The target is a serine hydrolase from Geoanaerobacter pelophilus.

Target sequence: MNKEMSERALEYLAVEEFPFGIASGIPVGVTVAGKFGEKESGPNLQVKSLHDYGIVYHAKQPYLICIMTEGDNFYNLAPIIHEISRTVYEEVENQTRSQ

Starting binder sequence: SPRLLPIFARFRFKEGRPPDVRVRILDEDGRPYELDTSMEDNILRVRARDDPSVSLDFPLGPFRGDTWAYFAVVFLRDDGSAVPDPEEFFRLAR

This is the structural model for those sequences.
Amino acid sequence: MNKEMSERALEYLAVEEFPFGIASGIPVGVTVAGKFGEKESGPNLQVKSLHDYGIVYHAKQPYLICIMTEGDNFYNLAPIIHEISRTVYEEVENQTRSQ
Amino acid sequence: SPRLLPIFARFRFKEGRPPDVRVRILDEDGRPYELDTSMEDNILRVRARDDPSVSLDFPLGPFRGDTWAYFAVVFLRDDGSAVPDPEEFFRLAR
């Protein structure tokens, strides 16, 4: 692995910028207790699955969220989980905002 | 106070076809709302016909390839229990 590829790998391993799963769509500091998983199946392992299941400890309204995705490329699946998680969190935040 | 309601959604994207999207939102009695859904600019818009306070927008794309997603949200009671139970929830939402 050359230097450029090694630096990219370290960015993924150290990344608060590129978390996967439910945590990727919520603010830093909000606890998520759950299980993220990935799976490959089918001929030549070409079917990709990402799933995450967890409790998001929103300060005013904890919630359980489960997201399951399937397709041909993990890169295309991760944004789905991110956007769903972010949308749900923002809706919970909007509905629980103090006066 | 606003009320948070269980949401169940399933969508499938297949290149060359409109997305197949199904959404269920349950009221406080566990009954599904009658919903209007539309997709515009890769945003799924969900509105309850009889309750304007039930209104959600999900950015669902653009997604590539043949993909599907399923998600469910339930809210925890003050004692930490979920309604419905998460495992039961998966069975109901298949």
């Amino acid at each position: 692995m050359n230097k450029e590829m090694s630096e990219r790998a370290l960015e993924y391993l150290a990344v608060e910028e590129f978390p996967f799963g439910i945590a990727s769509g919520i603010p830093v500091g909000v606890t998520v207790a759950g299980k993220f998983g990935e799976k490959e199946s089918g001929p030549n392992l070409q079917v990709k699955s990402l799933h995450d299941y967890g409790i998001v400890y929103h300060a005013k309204q904890p919630y359980l969220i489960c997201i399951m995705t399937e397709g041909d490329n993990f890169y295309n699946l991760a944004p789905i989980i991110h956007e769903i998680s972010r949308t749900v969190y923002e809706e919970v935040e909007n509905q629980t905002r103090s006066q | 106070s606003p009320r948070l309601l269980p949401i169940f959604a399933r969508f499938r994207f297949k290149e060359g076809r409109p997305p197949d999207v199904r959404v269920r939102i349950l009221d406080e009695d566990g009954r599904p709302y009658e919903l209007d859904t539309s997709m515009e600019d890769n945003i799924l818009r969900v509105r309850a016909r009889d309750d304007p306070s039930v209104s959600l927008d999900f950015p669902l794309g653009p997604f590539r390839g043949d993909t599907w997603a399923y998600f469910a949200v339930v809210f925890l009671r003050d004692d930490g229990s979920a309604v419905p139970d998460p495992e039961e929830f998966f069975r109901l939402a298949r």

All structures and binding changes described here are computed predictions, not laboratory measurements.

Binder Y70 sits in a strand that pairs with a target strand, hydrogen-bonding backbone to backbone with target M68. Does Y70R reduce binding to the target? No, it is predicted to increase it. Arginine keeps the same bond, so the contacts do not explain the gain. This mutant becomes the parent sequence.

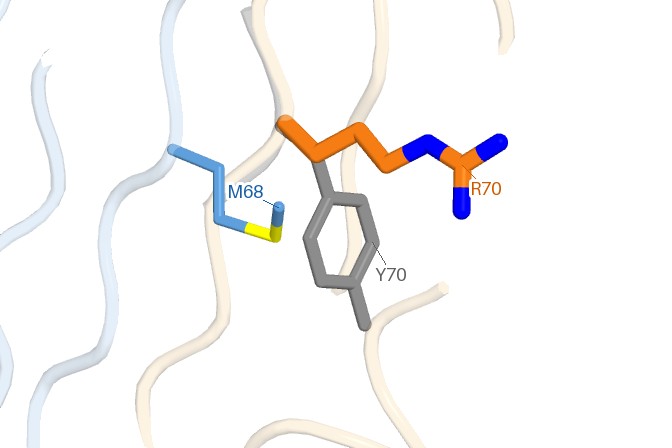
Y70R beside target M68, with the old side chain in gray, the new one in orange and the target in blue. These views use one predicted model apiece and draw its polar contacts as dashes; the text goes by what most predictions agree on, which may be fewer bonds.

Binder E15 has no steady target contact, R70 pairs with target M68, and V73 packs against target Y63, I65 and V88. Is binding lost with E15N+R70F+V73F? Yes, predicted binding declines sharply. No reliable pose emerges. Phenylalanine may be too large for the space valine fills, but no substitution is tested alone.

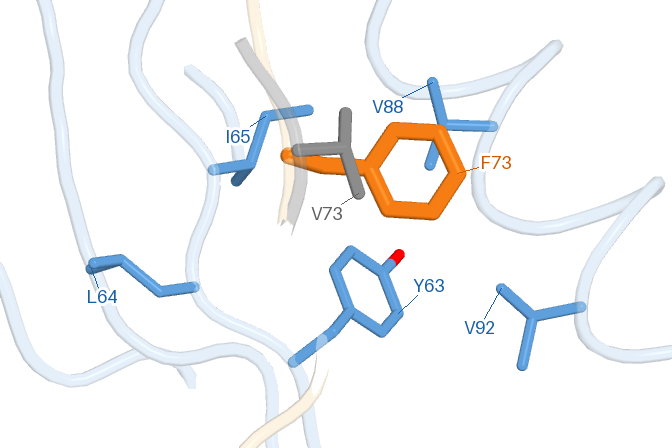
V73F among target Y63, L64, I65, V88 and V92.

Further along the pairing strand, binder V74 makes a backbone hydrogen bond with target L64. Does V74S impair binding? No, it improves predicted binding. Serine keeps the bond, and the binder's loop residue P62 gains contacts with the target helix at P79, I80 and E83. A smaller side chain may let the binder settle more closely. V74S joins the parent sequence.

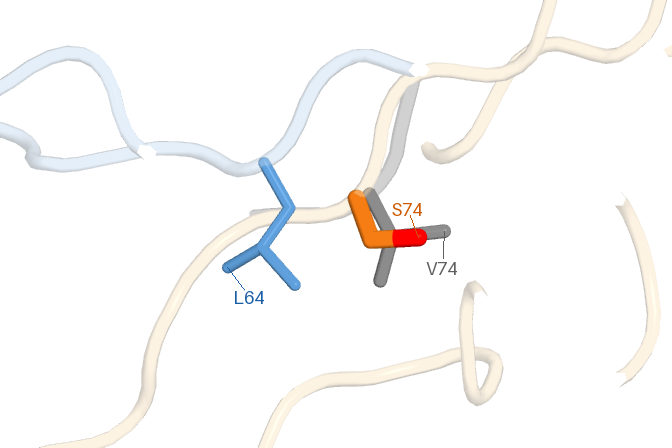
V74S beside target L64.

Binder S74 now holds that bond to target L64. Would S74L be considered an affinity-maturing change? No, it erodes predicted affinity. The binder adopts a different pose, with L74 bonding to target C66 instead. Since serine beats both valine and leucine, this position seems to prefer something small or polar.

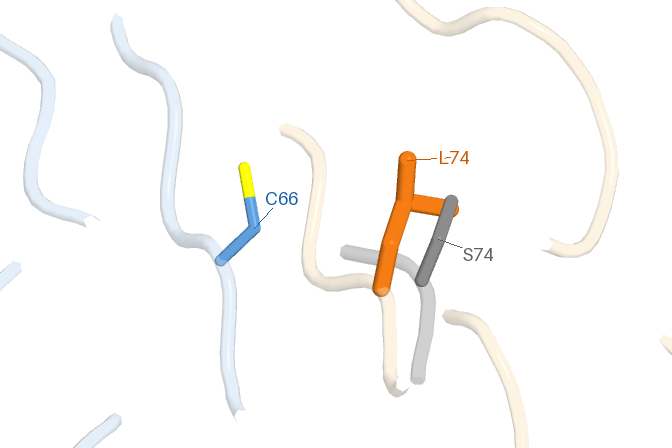
S74L near target C66, with the old binder laid onto the new pose.

Binder R3 and S55 graze target Q95 and E91, respectively, while P86, in the binder's helix, packs against target L64. How would R3P+S55G+P86E change engagement with the target? It leaves predicted engagement about the same. The two light contacts persist and E86 makes no steady one, suggesting that the proline's packing is dispensable. The parent sequence stays.

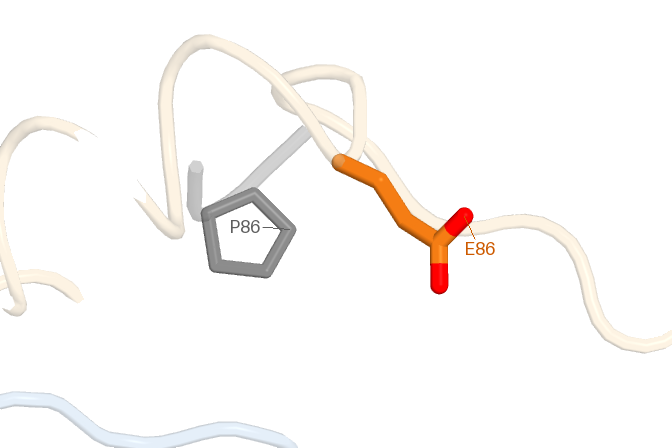
P86E, with the old binder laid onto the new pose and no target residue close enough to draw.

Binder A72 pairs with target C66, and R94 brushes target M68. Binder L76, just past the pairing strand, makes backbone hydrogen bonds to target Q61 and P62 and packs against target P62 and L64. Does A72L+L76R+R94E reduce binding? Yes, the predicted reduction is large. L72 keeps its bond and E94 has no steady contact, while R76 loses both bonds and only skims target Q61 and P62. A charged side chain probably suits this nonpolar patch poorly, though the other substitutions may contribute.

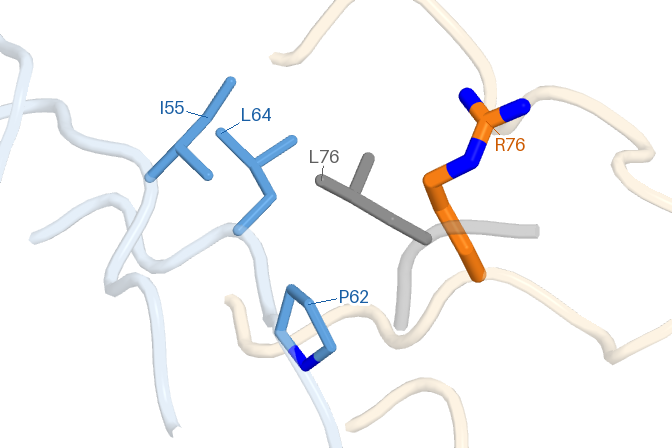
L76R near target I55, P62 and L64.

The parent sequence still has L76, bonded to target Q61 and P62. Is binding lost with L76P alone? Yes, predicted binding declines. Proline makes only glancing contact with target Q61, P62 and Y63, and both bonds disappear. Its ring restricts the backbone and leaves no amide hydrogen to donate, which likely spoils the end of the pairing.

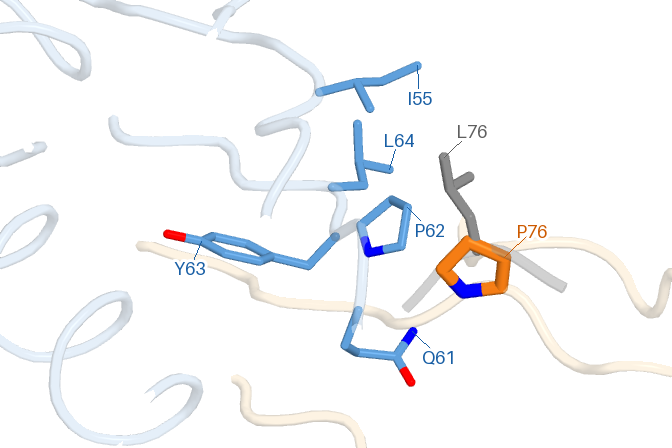
L76P near target I55, Q61, P62, Y63 and L64.

Histidine has a normal backbone amide but offers a polar ring where binder L76 packs against target P62 and L64. Does L76H impair binding? Yes, predicted binding is severely impaired. H76 packs against target I55, P62 and Y63 and keeps the bond to target P62, but loses the one to Q61. The binder's own P62 also leaves the target helix. Filling the site is evidently not enough: leucine's shape and nonpolar surface seem to matter.

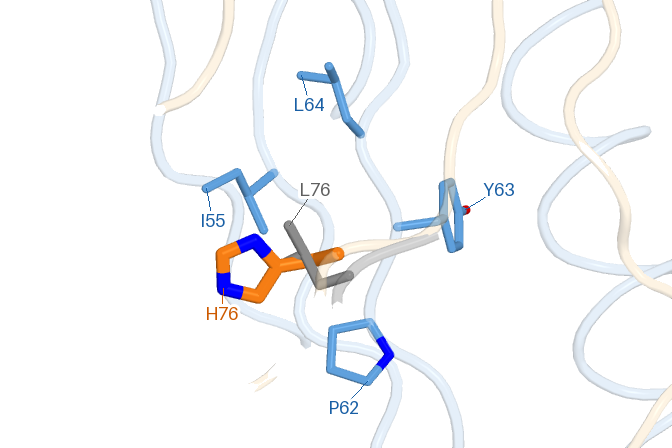
L76H among target I55, P62, Y63 and L64.

Binder R3 grazes target Q95, L56 packs against target E91, and L76 bonds to target Q61 and P62. Would R3N+L56N+L76Y count as affinity-maturing? No, it greatly erodes predicted affinity. The pose shifts: N3 has no steady contact, N56 hydrogen-bonds to target E91, and Y76 pairs with target L64 instead. New hydrogen bonds do not make up for the disruption. Tyrosine's bulk is a plausible cause, though it is not isolated.

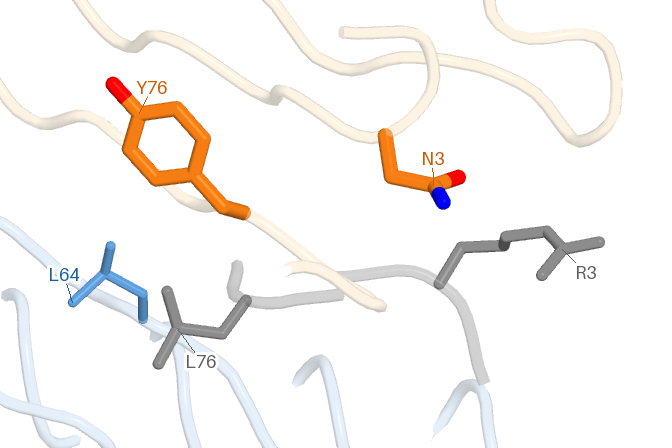
L76Y and R3N, with target L64 drawn and the old binder laid onto the new pose.

From the binder's helix, F90 packs against target Y53 and M68. How would F90L change engagement? It weakens predicted engagement greatly. L90 makes no steady contact, the pose shifts, and binder P62 loses the target helix. Leucine is also hydrophobic, so the ring's reach and broad face are probably what the target's sheet needs.

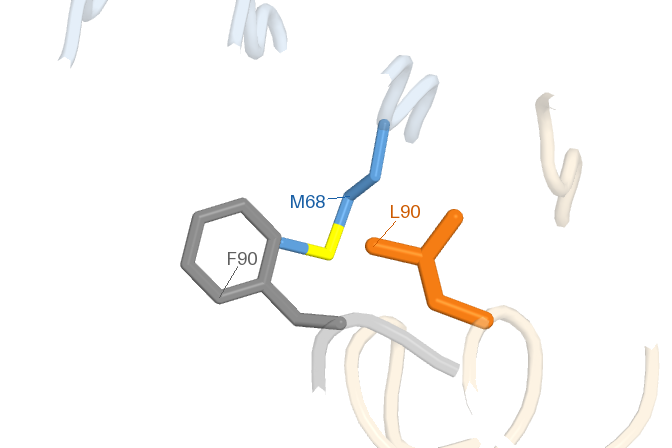
F90L near target M68, with the old binder laid onto the new pose.

Binder D57 lies in a strand facing the target helix and just brushes target T87. Does D57N reduce binding? No, predicted binding holds. Asparagine makes the same faint contact, so the negative charge appears unimportant. The substitution is not kept.

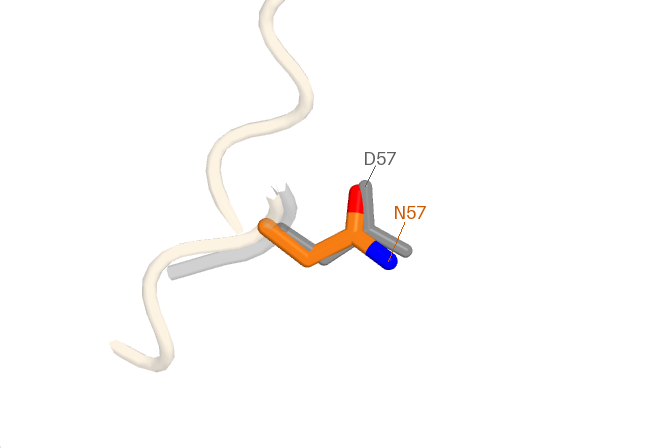
D57N, with no target residue close enough to draw.

Binder R70 contacts target M68 through a backbone hydrogen bond. Is binding lost with R70M? No, it is predicted to be preserved. Methionine keeps the bond and adds packing against target M68, while binder P62 loses target P79 and I80. A long, flexible side chain seems to serve here, charged or not. The parent sequence retains arginine.

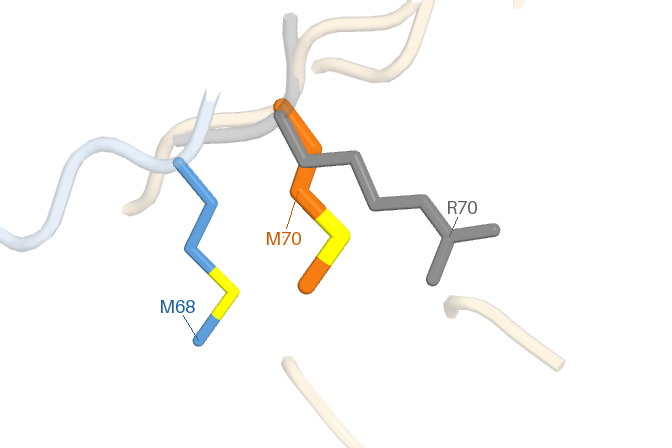
R70M beside target M68.

Binder L4 packs against target Q61 and V92, R70 pairs with target M68, and P86 rests on target L64. Does L4R+R70L+P86A impair binding? Yes, predicted binding is impaired. R4 packs against target Q95 instead, L70 keeps its bond, and A86 has no steady contact. Since an earlier mutant tolerates losing P86, suspicion falls on the lost hydrophobic contact at position 4 or the branched side chain at 70.

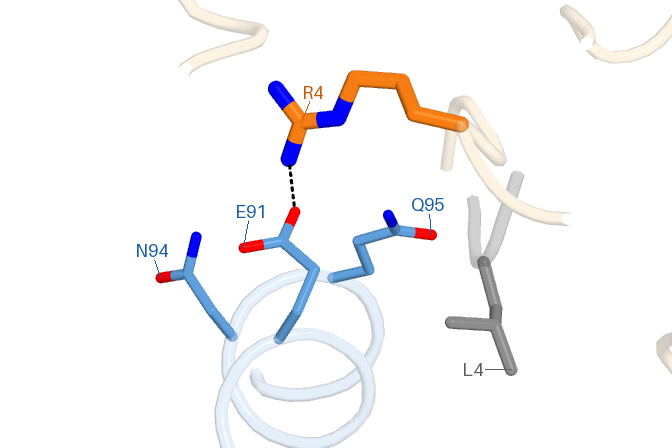
L4R near target E91, N94 and Q95, with the old binder laid onto the new pose.

Binder S55 grazes target E91, L56 packs against it, and F75 packs against target Q61. Would S55A+L56F+F75N be considered affinity-maturing? Yes, it is predicted to mature affinity. A55 still grazes E91, F56 packs against target T87, and N75 stays on Q61. Binder R70 and L76 also gain packing with target M68 and I55, respectively. A larger hydrophobic group on the helix and an amide beside glutamine both make chemical sense, but the credit cannot be divided. All three enter the parent sequence.

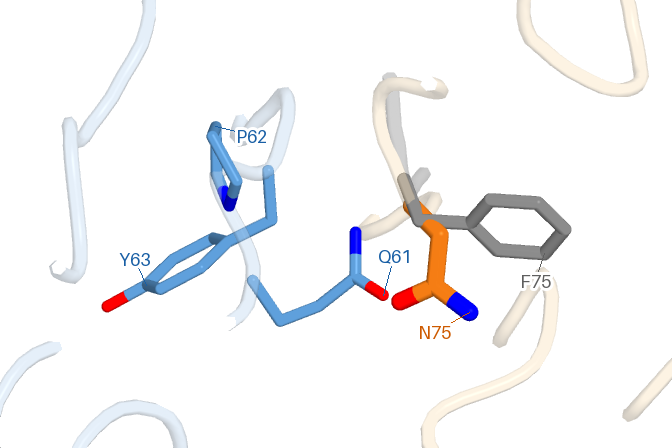
F75N beside target Q61, P62 and Y63.

Binder L5, in the N-terminal loop, has no steady target contact. How would L5Y change engagement? It weakens predicted engagement. Tyrosine has no steady contact either, yet binder R70 and V73 lose packing with target M68 and Y63, respectively. The effect is presumably indirect, perhaps through the binder's own fold.

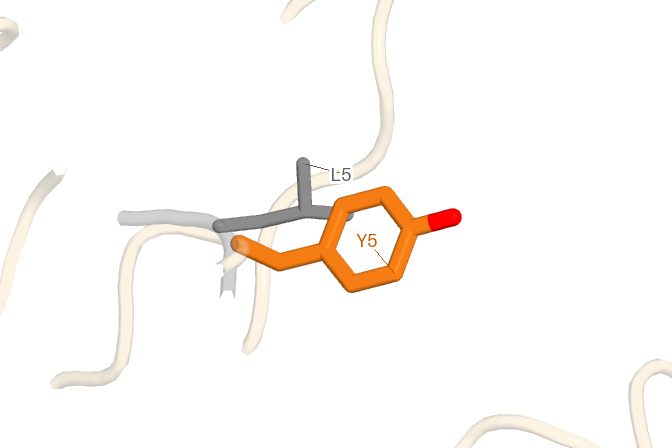
L5Y, with no target residue close enough to draw.

Binder L4 packs against target V92 and hydrogen-bonds to Q95, F63 rests on target I80, and L76 bonds to target Q61 and P62 while packing against I55. Does L4F+F63Y+L76H reduce binding? Yes, predicted binding falls steeply. F4 adds packing with target V88 and Q95, and Y63 stays on target I80, but H76 again lacks the bond to Q61. Histidine is the likeliest cause, given its effect alone.

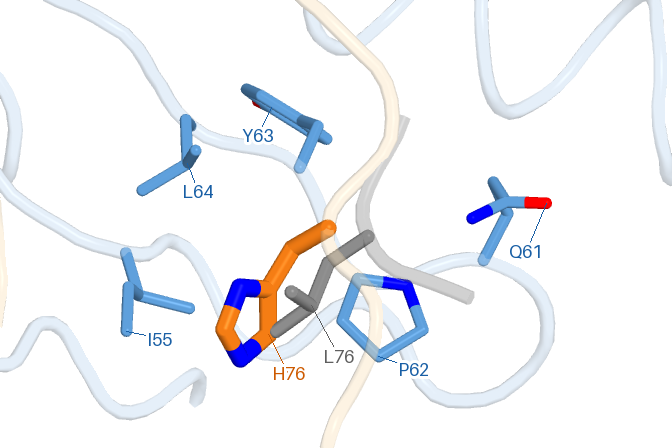
L76H among target I55, Q61, P62, Y63 and L64.

Binder D20 sits in a strand with no steady target contact. Is binding lost with D20E? No, predicted binding is preserved. Glutamate keeps the charge and likewise makes no steady contact, which probably explains the indifference. The parent sequence is unchanged.

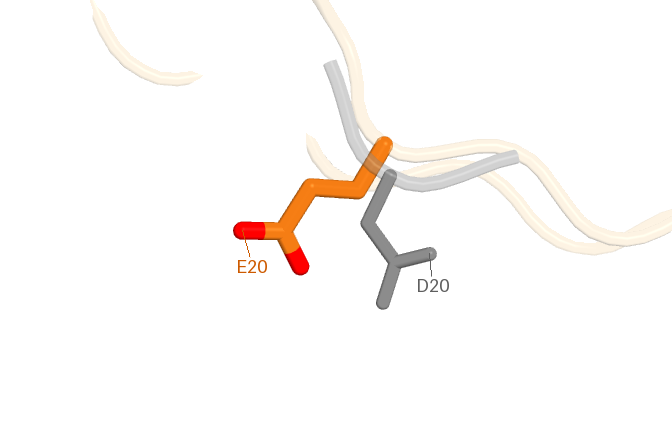
D20E, with no target residue close enough to draw.

Binder S1 lightly touches Q99 at the target's C-terminus. Does S1G impair binding? No; predicted binding is left intact. Glycine makes the same light contact, and two chain ends probably contribute little. It is not carried forward.

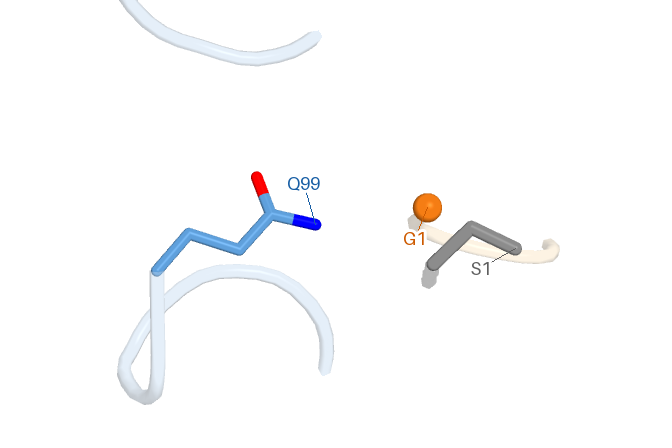
S1G near target Q99.

The best design carries S55A+L56F+Y70R+V74S+F75N and is predicted, with a confidently modelled interface, to bind far better than the start.

Final binder sequence: SPRLLPIFARFRFKEGRPPDVRVRILDEDGRPYELDTSMEDNILRVRARDDPSVAFDFPLGPFRGDTWARFAVSNLRDDGSAVPDPEEFFRLAR

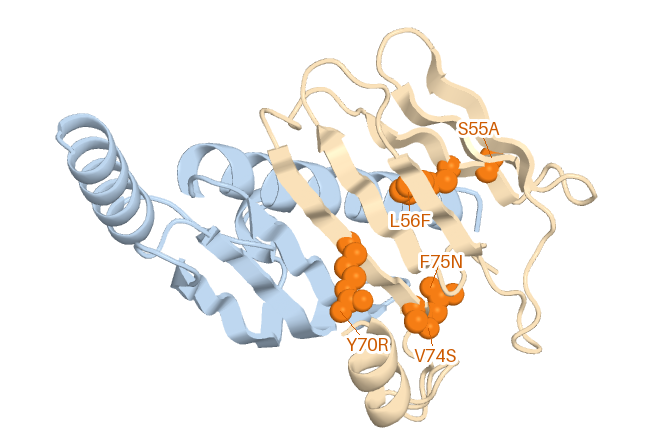
The final complex, with the target in pale blue, the binder in pale orange and side chains that differ from the start as orange spheres.

The predictions favor a binder that extends the target's sheet, with binder W68, R70, A72 and S74 pairing with target E70, M68, C66 and L64. Position 70 does well with a long, flexible side chain, and 74 with a small, polar one. Leucine at 76 closes the pairing against target I55, Q61 and P62, and phenylalanine at 90 covers the sheet near target Y53.

Binder F58, F63, F71 and V73 supply hydrophobic packing along the target helix from I80 to V88, and F56 and N75 are favored in combination with A55. The predictions argue against replacing L76, shrinking F90, enlarging S74 or putting tyrosine at 5, and less certainly against bulk at 73 or charge at 4. Conservative substitutions at the fringe bring no predicted gain.